The target was a DUF4157 domain-containing protein from Gammaproteobacteria, and the stretch used may be only one domain of it. Its sequence contains the HExxH pattern typical of zinc metalloproteases.

Target sequence: MINNNYVPEWYETPFQHLNYTLVRNQIQLDILFDTVKAPFKFLDGGADARVNFTQGYAIVQIAESNQWDLMQIHGLLLHEAVHIWQEIKLLMGENDPSVEFEAYSIQALAQDLFEMYEQSEISHELDK

The site on the target was mostly helical and rich in acid: Glu94, Asp96, Glu100, Asp112, Glu115, Glu118 and Glu125 all lay in or near it. Between and beside those charges sat greasier or aromatic residues, namely Phe101, Tyr104, Ile122 and Leu126, and a separate edge was formed by Glu9 to Phe15.

The binder was a minibinder of 86 residues that met the target with two helices.

Starting design: GEEKRKEIIKIMFLKRLKYLLSNLIGMVRDAKRIVKEVIEMAKNPGNMDEKEFIKKVKGVLYLLVMILDTIIKIIKSIIKYKKANQ

Modelled complex:
């Protein structure tokens, strides 16, 4: 369940090429406009999850769904983590990363997105 | 209310600390293994694949950056948890 009191936090990639965060709706995305200065529509085009890149920022978007279990949610977030890693490679100019660097980079991004997702679901319990 | 809030915050902190520490241990282990491989390649330069050698050296350096980043994340997580306990 999404908590409307959730305030997205910016995480940095290991080489600080990108700042990334996760939002669950247009309200949370709108909070970010002071930082990113390039407004866009939440999940434009109707995807279940998406990442938008703008001038050193990556904004992961994932909708609310009562039909998704954790396996599907983690799959969606892992997909977006791979896109963030692909962008990091481009910014670094690294065309052929070593296998462990690539694996750990994707793992770190995915686990941070999983944690952000938990923050966006658990925050409503702090209102009781 | 307040007791439940503190419990949830603690659970989330411990989950994050656990995976960050697991990642740190794994990266250190893998970095040590790759350093040993680099040293073995350097002992036999006549048969060394230079492209693979450079890739492995860069890989160790990148893992060192990731190790430092993970340590920083652990520190930030501890500070965040301390502040949340009032």
């Amino acid at each position: 369940m999404i908590n409307n009191n959730y305030v997205p936090e910016w995480y940095e990639t290991p080489f600080q090429h990108l700042n990334y965060t996760l939002v669950r709706n247009q309200i949370q995305l709108d909070i970010l406009f002071d930082t990113v200065k390039a407004p866009f529509k939440f999940l434009d085009g109707g995807a279940d999850a998406r990442v938008n890149f703008t001038q050193g920022y990556a904004i992961v978007q994932i909708a609310e769904s009562n039909q998704w279990d954790l396996m599907q949610i983690h799959g969606l977030l892992l997909h977006e983590a791979v896109h963030i890693w692909q962008e990091i490679k481009l910014l670094m100019g690294e065309n052929d990363p070593s296998v462990e660097f690539e694996a750990y980079s994707i793992q770190a991004l995915a686990q941070d997105l999983f944690e952000m997702y938990e923050q966006s679901e658990i925050s409503h319990e702090l209102d009781k | 209310g307040e007791e439940k809030r503190k419990e949830i915050i603690k659970i989330m902190f411990l989950k994050r600390l656990k995976y960050l520490l697991s990642n740190l241990i794994g990266m250190v282990r893998d970095a040590k293994r790759i350093v040993k491989e680099v040293i073995e390649m350097a002992k036999n330069p006549g048969n060394m694949d230079e492209k693979e050698f450079i890739k492995k050296v860069k890989g160790v350096l990148y893992l060192l950056v990731m190790i430092l980043d993970t340590i920083i994340k652990i520190i930030k997580s501890i500070i965040k948890y301390k502040k949340a306990n009032q």

In the starting model, helix 1 of the binder ran from Arg5 to Ile34. Its Met12 covered target Ile122, Arg16 paired with target Asp112 and Glu115, and Tyr19 and Asn23 reached target Gln111. On helix 2, Lys55 and Lys58 paired with target Asp96 and Glu94, while Tyr62 and Met66 covered target Phe101. Nobody measured binding here: the structures and the outcomes alike came from computation. Each trial changed the working design, and its changes were kept only if the prediction improved.

Trial 1 put lysine in place of Arg5, arginine in place of Met12, and glutamate in place of both Gly59 and Lys76. For this variant, the interface with the target was predicted to bind worse. Met12 had packed against target Glu118, Gln119 and Ile122, whereas Arg12 only grazed that area, and Lys5 lost Arg5's contact with target Leu126. Glu59 gained hydrogen bonds to target Ser98 and to the backbone of Glu100, and residue 76 touched nothing either way. A likely cost was the lost packing at 12, though the four changes were not separated.

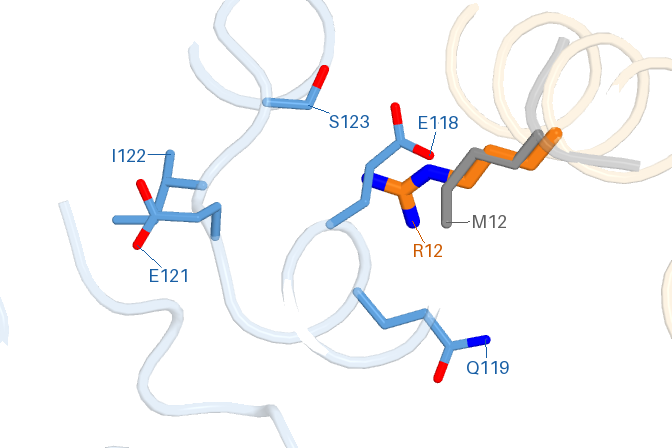
Close-up of arginine (orange) in place of binder Met12 (gray), with target Glu118, Gln119, Glu121, Ile122 and Ser123 in blue. Here and below, any dashes link polar atoms that lie close in one sampled model; some don't hold up in repeat predictions, and the text doesn't count them.

Trial 2 put glutamine in place of Arg16 and threonine in place of Lys80. In this binder, the pair was predicted to reduce binding. Arg16 had held salt bridges to target Asp112 and Glu115; Gln16 kept only a hydrogen bond to Glu115. Thr80 lost the salt bridge to target Glu9. Both changes removed a positive charge facing acid, which probably weakened the interface.

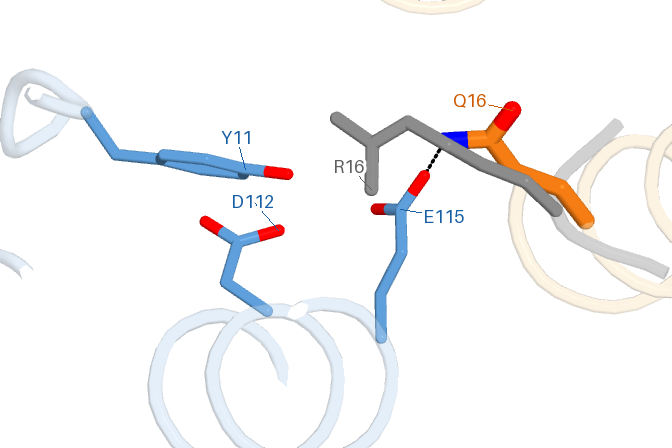
Close-up of glutamine in place of binder Arg16, with target Tyr11, Asp112 and Glu115.

Trial 3 put valine in place of Ile8, phenylalanine in place of Arg16, glutamine in place of Tyr19 and proline in place of Asp30. The variant's predicted affinity probably sank far below the working design. Val8 lost the packing on target Ile122 and Glu125, Phe16 packed against Glu115 without any salt bridge, and Gln19 merely brushed Gln111. Pro30 traded contacts with target Tyr104 for packing on Glu100. With so much lost at once, no single change could be blamed.

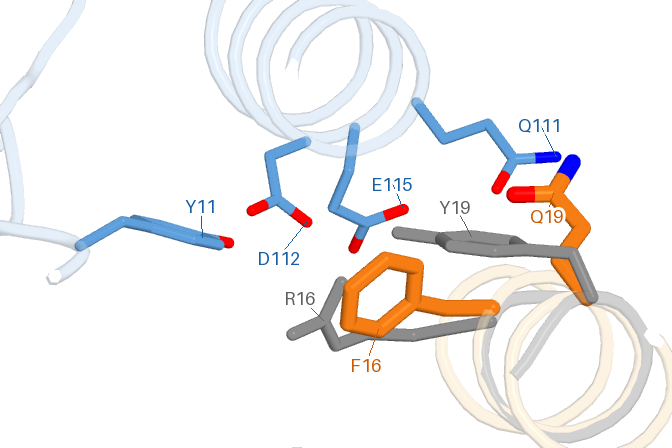
Close-up of phenylalanine in place of binder Arg16 and glutamine in place of Tyr19, with target Tyr11, Gln111, Asp112 and Glu115.

Trial 4 put glutamate in place of Arg16 and phenylalanine in place of Met27. Relative to the working design, this was predicted to make a much poorer binder of the target. Neither new side chain could be placed reliably, so there were no contacts to compare. Glutamate would have brought a negative charge towards target Asp112 and Glu115, and repulsion there is a fair guess at part of the trouble.

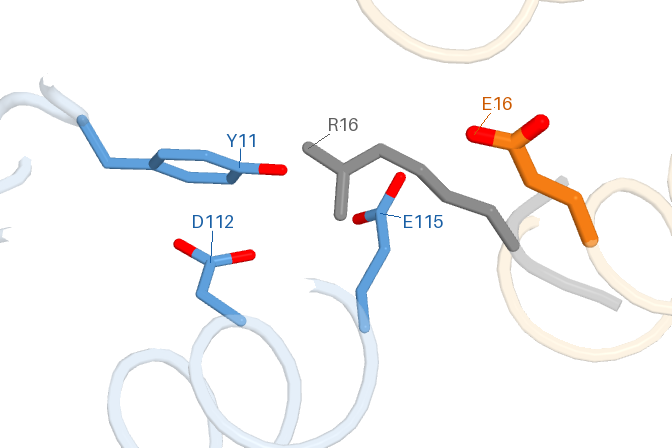
Close-up of glutamate in place of binder Arg16, with target Tyr11, Asp112 and Glu115.

Trial 5 put phenylalanine in place of Ile25, serine in place of Val35 and alanine in place of Ser77. Computed against the working design, the outcome was positive for binding, and all three changes were carried forward. None of these positions touched the target before or after. Elsewhere, Arg16 gave up its salt bridge to target Glu115 and packed against Tyr11. The contacts don't explain the gain.

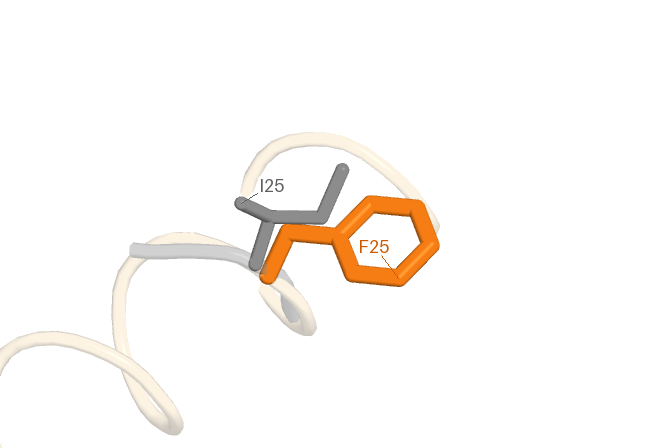
Close-up of phenylalanine in place of binder Ile25, with no target residue close enough to be drawn.

Trial 6 put aspartate in place of Ile8, tyrosine in place of Arg29 and tryptophan in place of Ile34. In silico, the set should have lowered affinity for the target sharply. Asp8 made a hydrogen bond to target Ser123 but sat near Glu125, a like charge. Tyr29 lost a slight contact with Tyr104, while Trp34 spread over Ser98, Val99 and Glu100. The added acid at 8 probably hurt, and the wider contact at 34 did not make up for the losses.

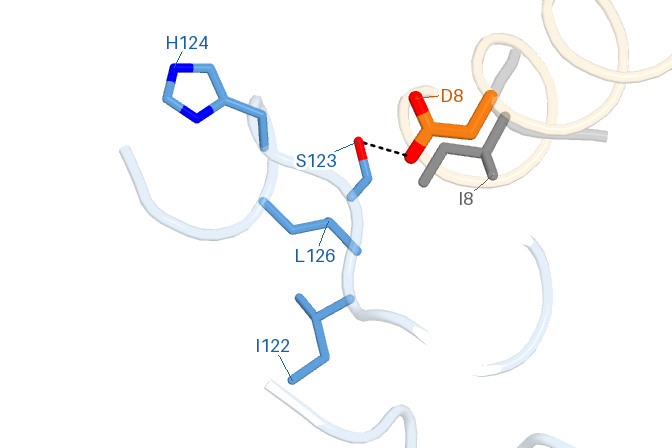
Close-up of aspartate in place of binder Ile8, with target Ile122, Ser123, His124 and Leu126.

Trial 7 put leucine in place of Ile9, histidine in place of Met12, isoleucine in place of Tyr19 and leucine in place of Asn23. For this variant, the interface with the target was predicted to bind better, and the four changes joined the working design. His12 added a hydrogen bond to target Glu118 while still packing there and on Ile122. Leu23 gave up hydrogen bonds to Gln107 and Gln111 but packed against Tyr104, Gln107 and Ala108. Ile19 kept its packing on Gln111 and lost the hydrogen bond to Asp112; Leu9 just reached Leu126. Greasy contact at 23 plausibly helped, but the four were never tested apart.

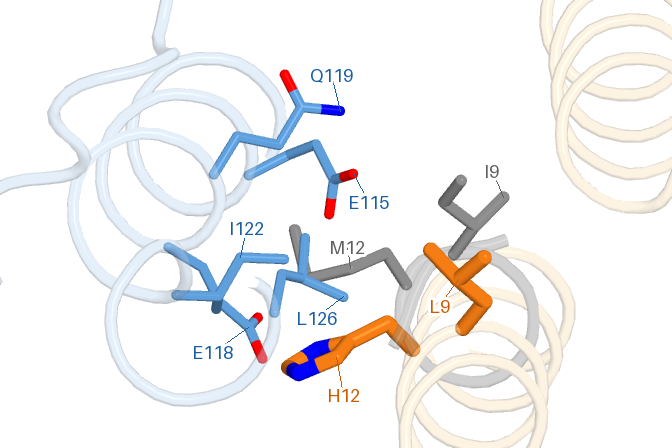
Close-up of histidine in place of binder Met12 and leucine in place of Ile9, with target Glu115, Glu118, Gln119, Ile122 and Leu126.

Trial 8 put isoleucine in place of Val28 and tryptophan in place of Asp69. In this binder, the pair was predicted to boost binding, and both were carried forward. Residue 28 made no target contact in either form. Asp69 had touched only target Pro14, while Trp69 packed against Glu12, Thr13 and Pro14 and hydrogen-bonded to the backbone of Glu12. The larger aromatic surface is the likelier source of the gain.

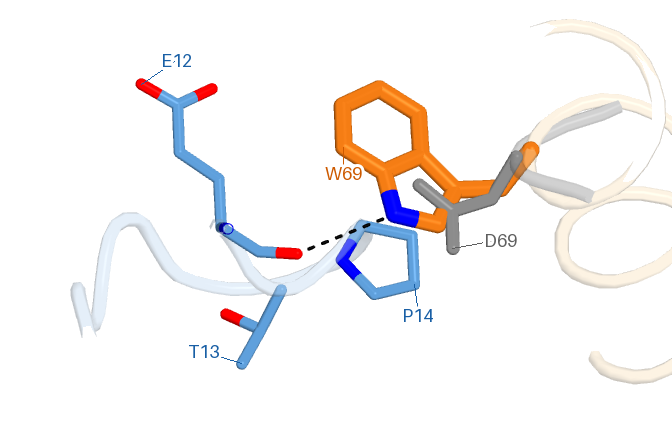
Close-up of tryptophan in place of binder Asp69, with target Glu12, Thr13 and Pro14.

Trial 9 put lysine in place of Arg16, phenylalanine in place of Leu23, methionine in place of Arg33 and arginine in place of Met66. The variant's predicted affinity probably sank far below the working design. Lys16 paired with target Glu115 instead of Asp112, and Phe23 kept Leu23's contacts. Met33 lost the salt bridge to Glu100. Arg66 gained a hydrogen bond to Ser105 but left Phe101. The charge lost at 33 and the charge put among greasy contacts at 66 are both plausible causes.

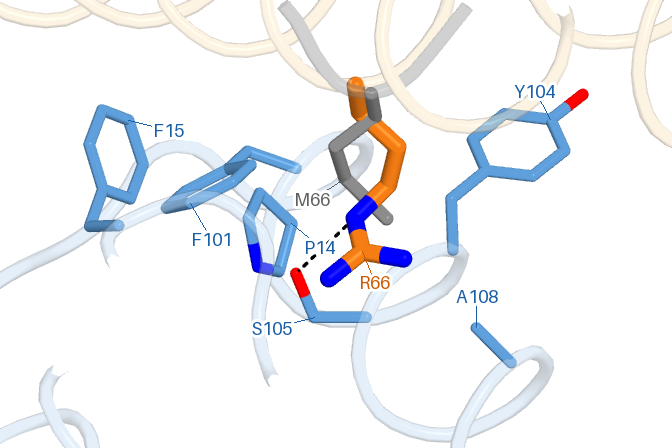
Close-up of arginine in place of binder Met66, with target Pro14, Phe15, Phe101, Tyr104, Ser105 and Ala108.

Trial 10 put leucine in place of both Ile8 and Arg16, and asparagine in place of Asp30. Relative to the working design, this was predicted to make a poorer binder of the target. Leu8 packed more widely, over target Ile122, Glu125 and Leu126. Asn30 kept the hydrogen bond to Tyr104 and removed a like charge near Glu100. Leu16, however, lost the salt bridge to Asp112, which may have outweighed both.

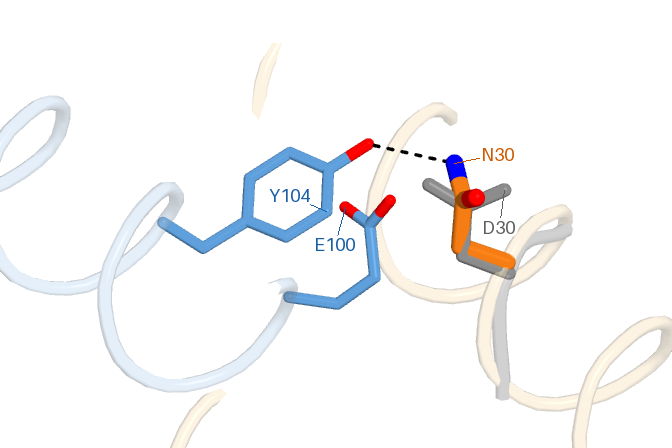
Close-up of asparagine in place of binder Asp30, with target Glu100 and Tyr104.

Trial 11 put lysine in place of His12 and aspartate in place of Leu23. Computed against the working design, the outcome was strongly negative for binding. His12 had hydrogen-bonded to target Glu115 and Glu118 and packed on Ile122; Lys12 only skimmed Glu118 and Ser123. Asp23 swapped Leu23's packing for one hydrogen bond to Gln107. The lost greasy contact at 23 probably mattered, alongside the loss at 12.

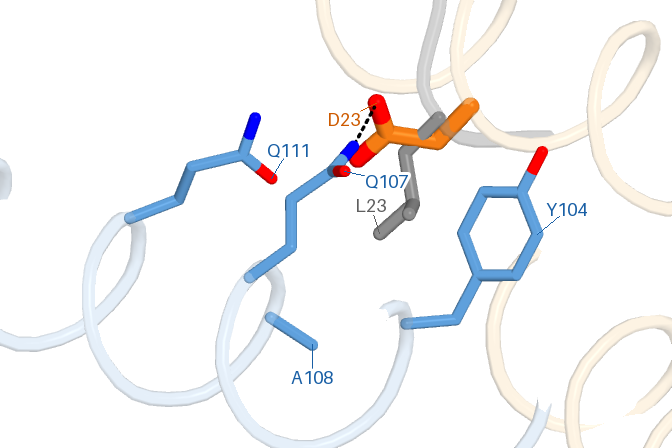
Close-up of aspartate in place of binder Leu23, with target Tyr104, Gln107, Ala108 and Gln111.

Trial 12 put lysine in place of Ile8, phenylalanine in place of Leu9, alanine in place of Leu23 and isoleucine in place of Asp30. In silico, the set should have lowered affinity for the target by a large margin. Lys8 and Phe9 touched nothing steadily, and Ala23 grazed target residues that Leu23 had covered. Ile30 packed on Glu100 but lost Tyr104. Alanine was probably too small to fill the space at 23.

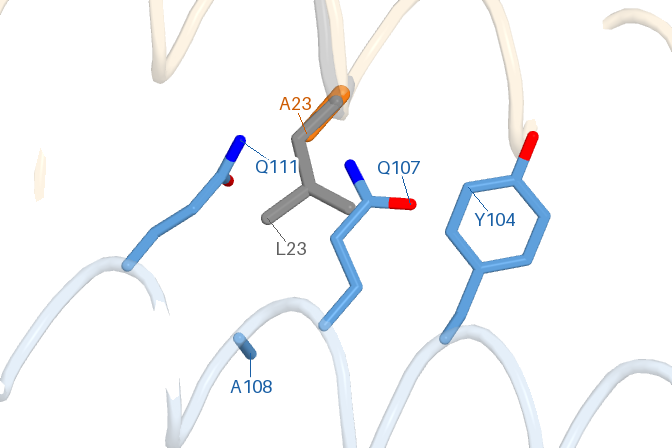
Close-up of alanine in place of binder Leu23, with target Tyr104, Gln107, Ala108 and Gln111.

Trial 13 put leucine in place of Lys15, phenylalanine in place of both Met27 and Tyr62, and lysine in place of Arg29. For this variant, the interface with the target was predicted to bind far worse. Leu15 lost the salt bridge to target Glu118. Phe27 and Phe62 packed more broadly than their predecessors, but Phe62 lost the hydrogen bond to Glu94, and the backbone hydrogen bond from Gly26 to Tyr104 disappeared. The lost polar links probably outweighed the added packing.

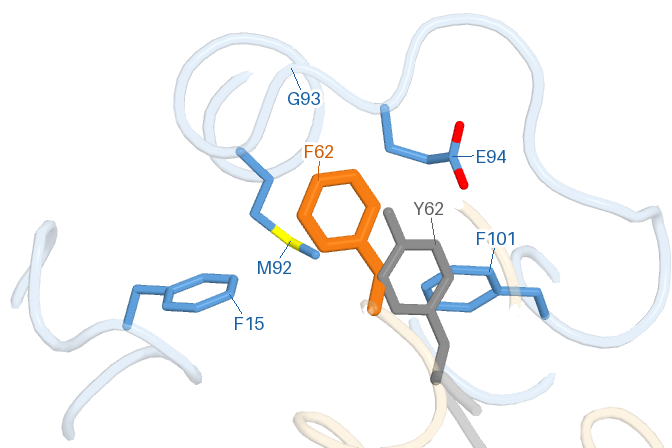
Close-up of phenylalanine in place of binder Tyr62, with target Phe15, Met92, Gly93, Glu94 and Phe101.

Trial 14 put lysine in place of Ile19 and alanine in place of Lys55. In this binder, the pair was predicted to reduce binding greatly. Lys19 kept only a backbone hydrogen bond to target Gln111. Ala55 lost the salt bridge to Asp96 and the packing on Asp96 and Ser98. Removing a positive charge beside an acid probably contributed.

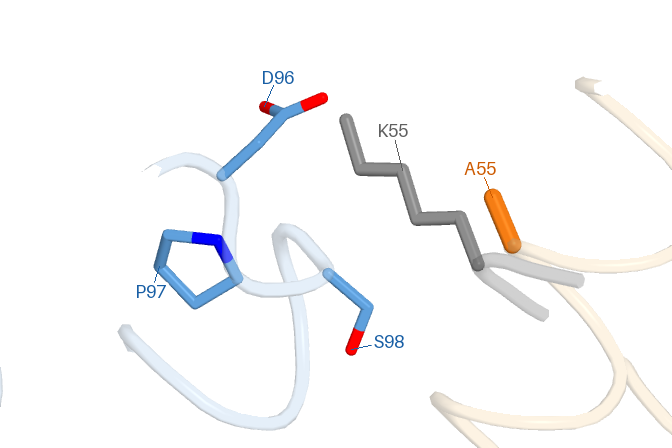
Close-up of alanine in place of binder Lys55, with target Asp96, Pro97 and Ser98.

Trial 15 put tyrosine in place of Lys4, valine in place of Gly26, leucine in place of Met66 and asparagine in place of Trp69. The variant's predicted affinity probably sank below the working design. Tyr4 made no contact, and Leu66 kept all of Met66's. Val26 packed on target Tyr104 but lost the backbone hydrogen bond to it. Asn69 held only Pro14, giving up Glu12 and Thr13, and its smaller side chain was a likely weakness.

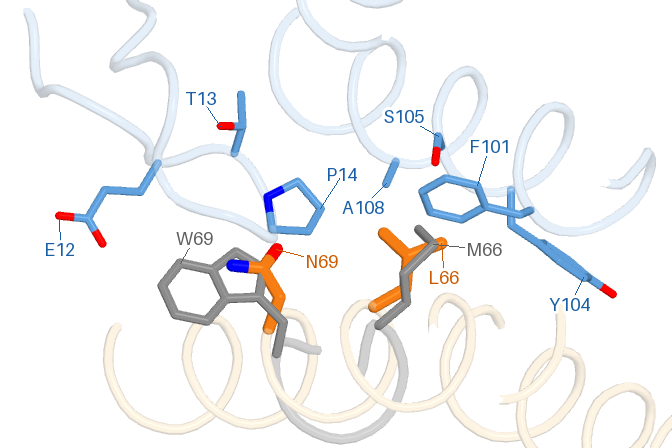
Close-up of leucine in place of binder Met66 and asparagine in place of Trp69, with target Glu12, Thr13, Pro14, Phe101, Tyr104, Ser105 and Ala108.

Trial 16 put leucine in place of His12 and glutamate in place of Gly59. Relative to the working design, this was predicted to make a much poorer binder of the target. Leu12 only brushed target Glu118, losing both hydrogen bonds. Glu59 again bonded to Ser98 and the backbone of Glu100, yet those gains did not rescue the design. Leucine's lack of polarity beside two glutamates offers a partial reason.

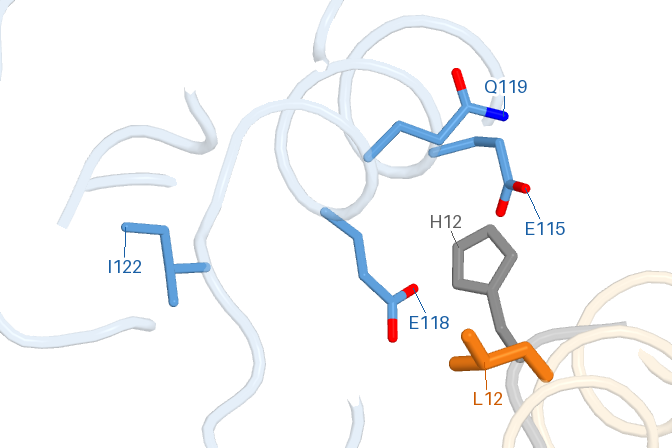
Close-up of leucine in place of binder His12, with target Glu115, Glu118, Gln119 and Ile122.

Trial 17 put tyrosine in place of Arg16, valine in place of Ile34 and arginine in place of Lys58. Computed against the working design, the outcome was negative for binding. Tyr16 kept a hydrogen bond to target Asp112 but no salt bridge, and the smaller Val34 hardly met Glu100. Arg58 kept the salt bridge to Glu94 and added a hydrogen bond to the backbone of Asp96. The missing charge at 16 was a plausible cost.

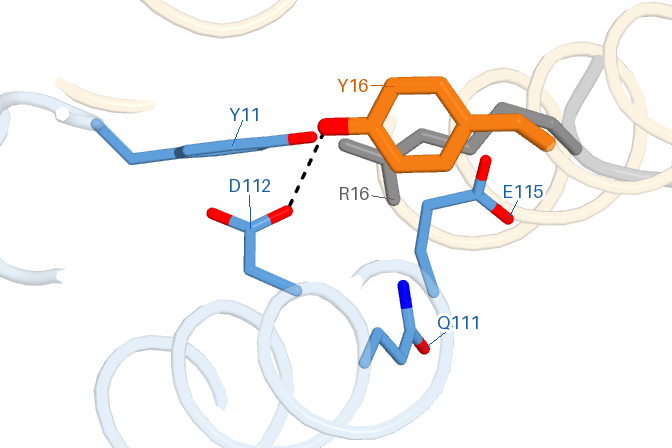
Close-up of tyrosine in place of binder Arg16, with target Tyr11, Gln111, Asp112 and Glu115.

The best design overall was therefore the one reached in trial 8, carrying the changes from trials 5, 7 and 8. It was predicted to bind far better than the starting design.

Final design: GEEKRKEILKIHFLKRLKILLSLLFGMIRDAKRISKEVIEMAKNPGNMDEKEFIKKVKGVLYLLVMILWTIIKIIKAIIKYKKANQ

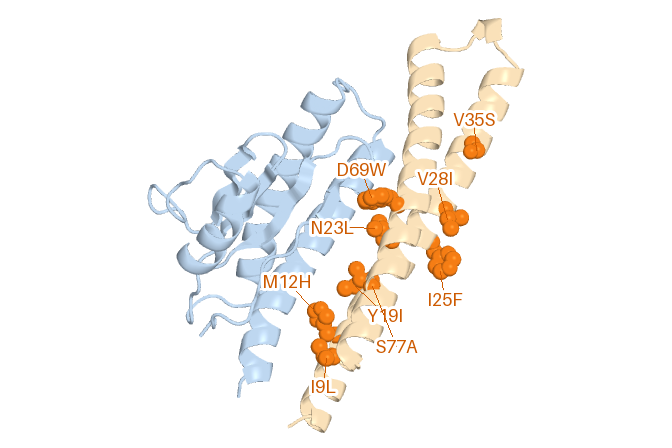
The whole final complex, target pale blue and binder pale orange, with the side chains that differ from the start as orange spheres.

What this target seems to want is positive charge around its acids and snug, greasy or aromatic contact between them. The predictions favor keeping arginine at 16, since all six replacements sat in losing variants, and keeping Lys15, Arg33, Lys55 and Lys80, whose losses also came in losing sets. At 12, histidine is favored: arginine, lysine and leucine all lost contact there. At 23, leucine is favored over aspartate and alanine; phenylalanine kept the contacts but came in a losing group, so it remains open. At 69, tryptophan is favored for covering the edge at Glu12 to Pro14. Tyr62 and Met66 suit the area around Phe101, and Asp30 is best left alone despite its closeness to Glu100. The predictions advise against acid at 8, 16 or 23, and give no support for glutamate at 59, even though it gained hydrogen bonds. Most changes were tried in groups, so these remain leanings, and more contacts did not always mean a better prediction.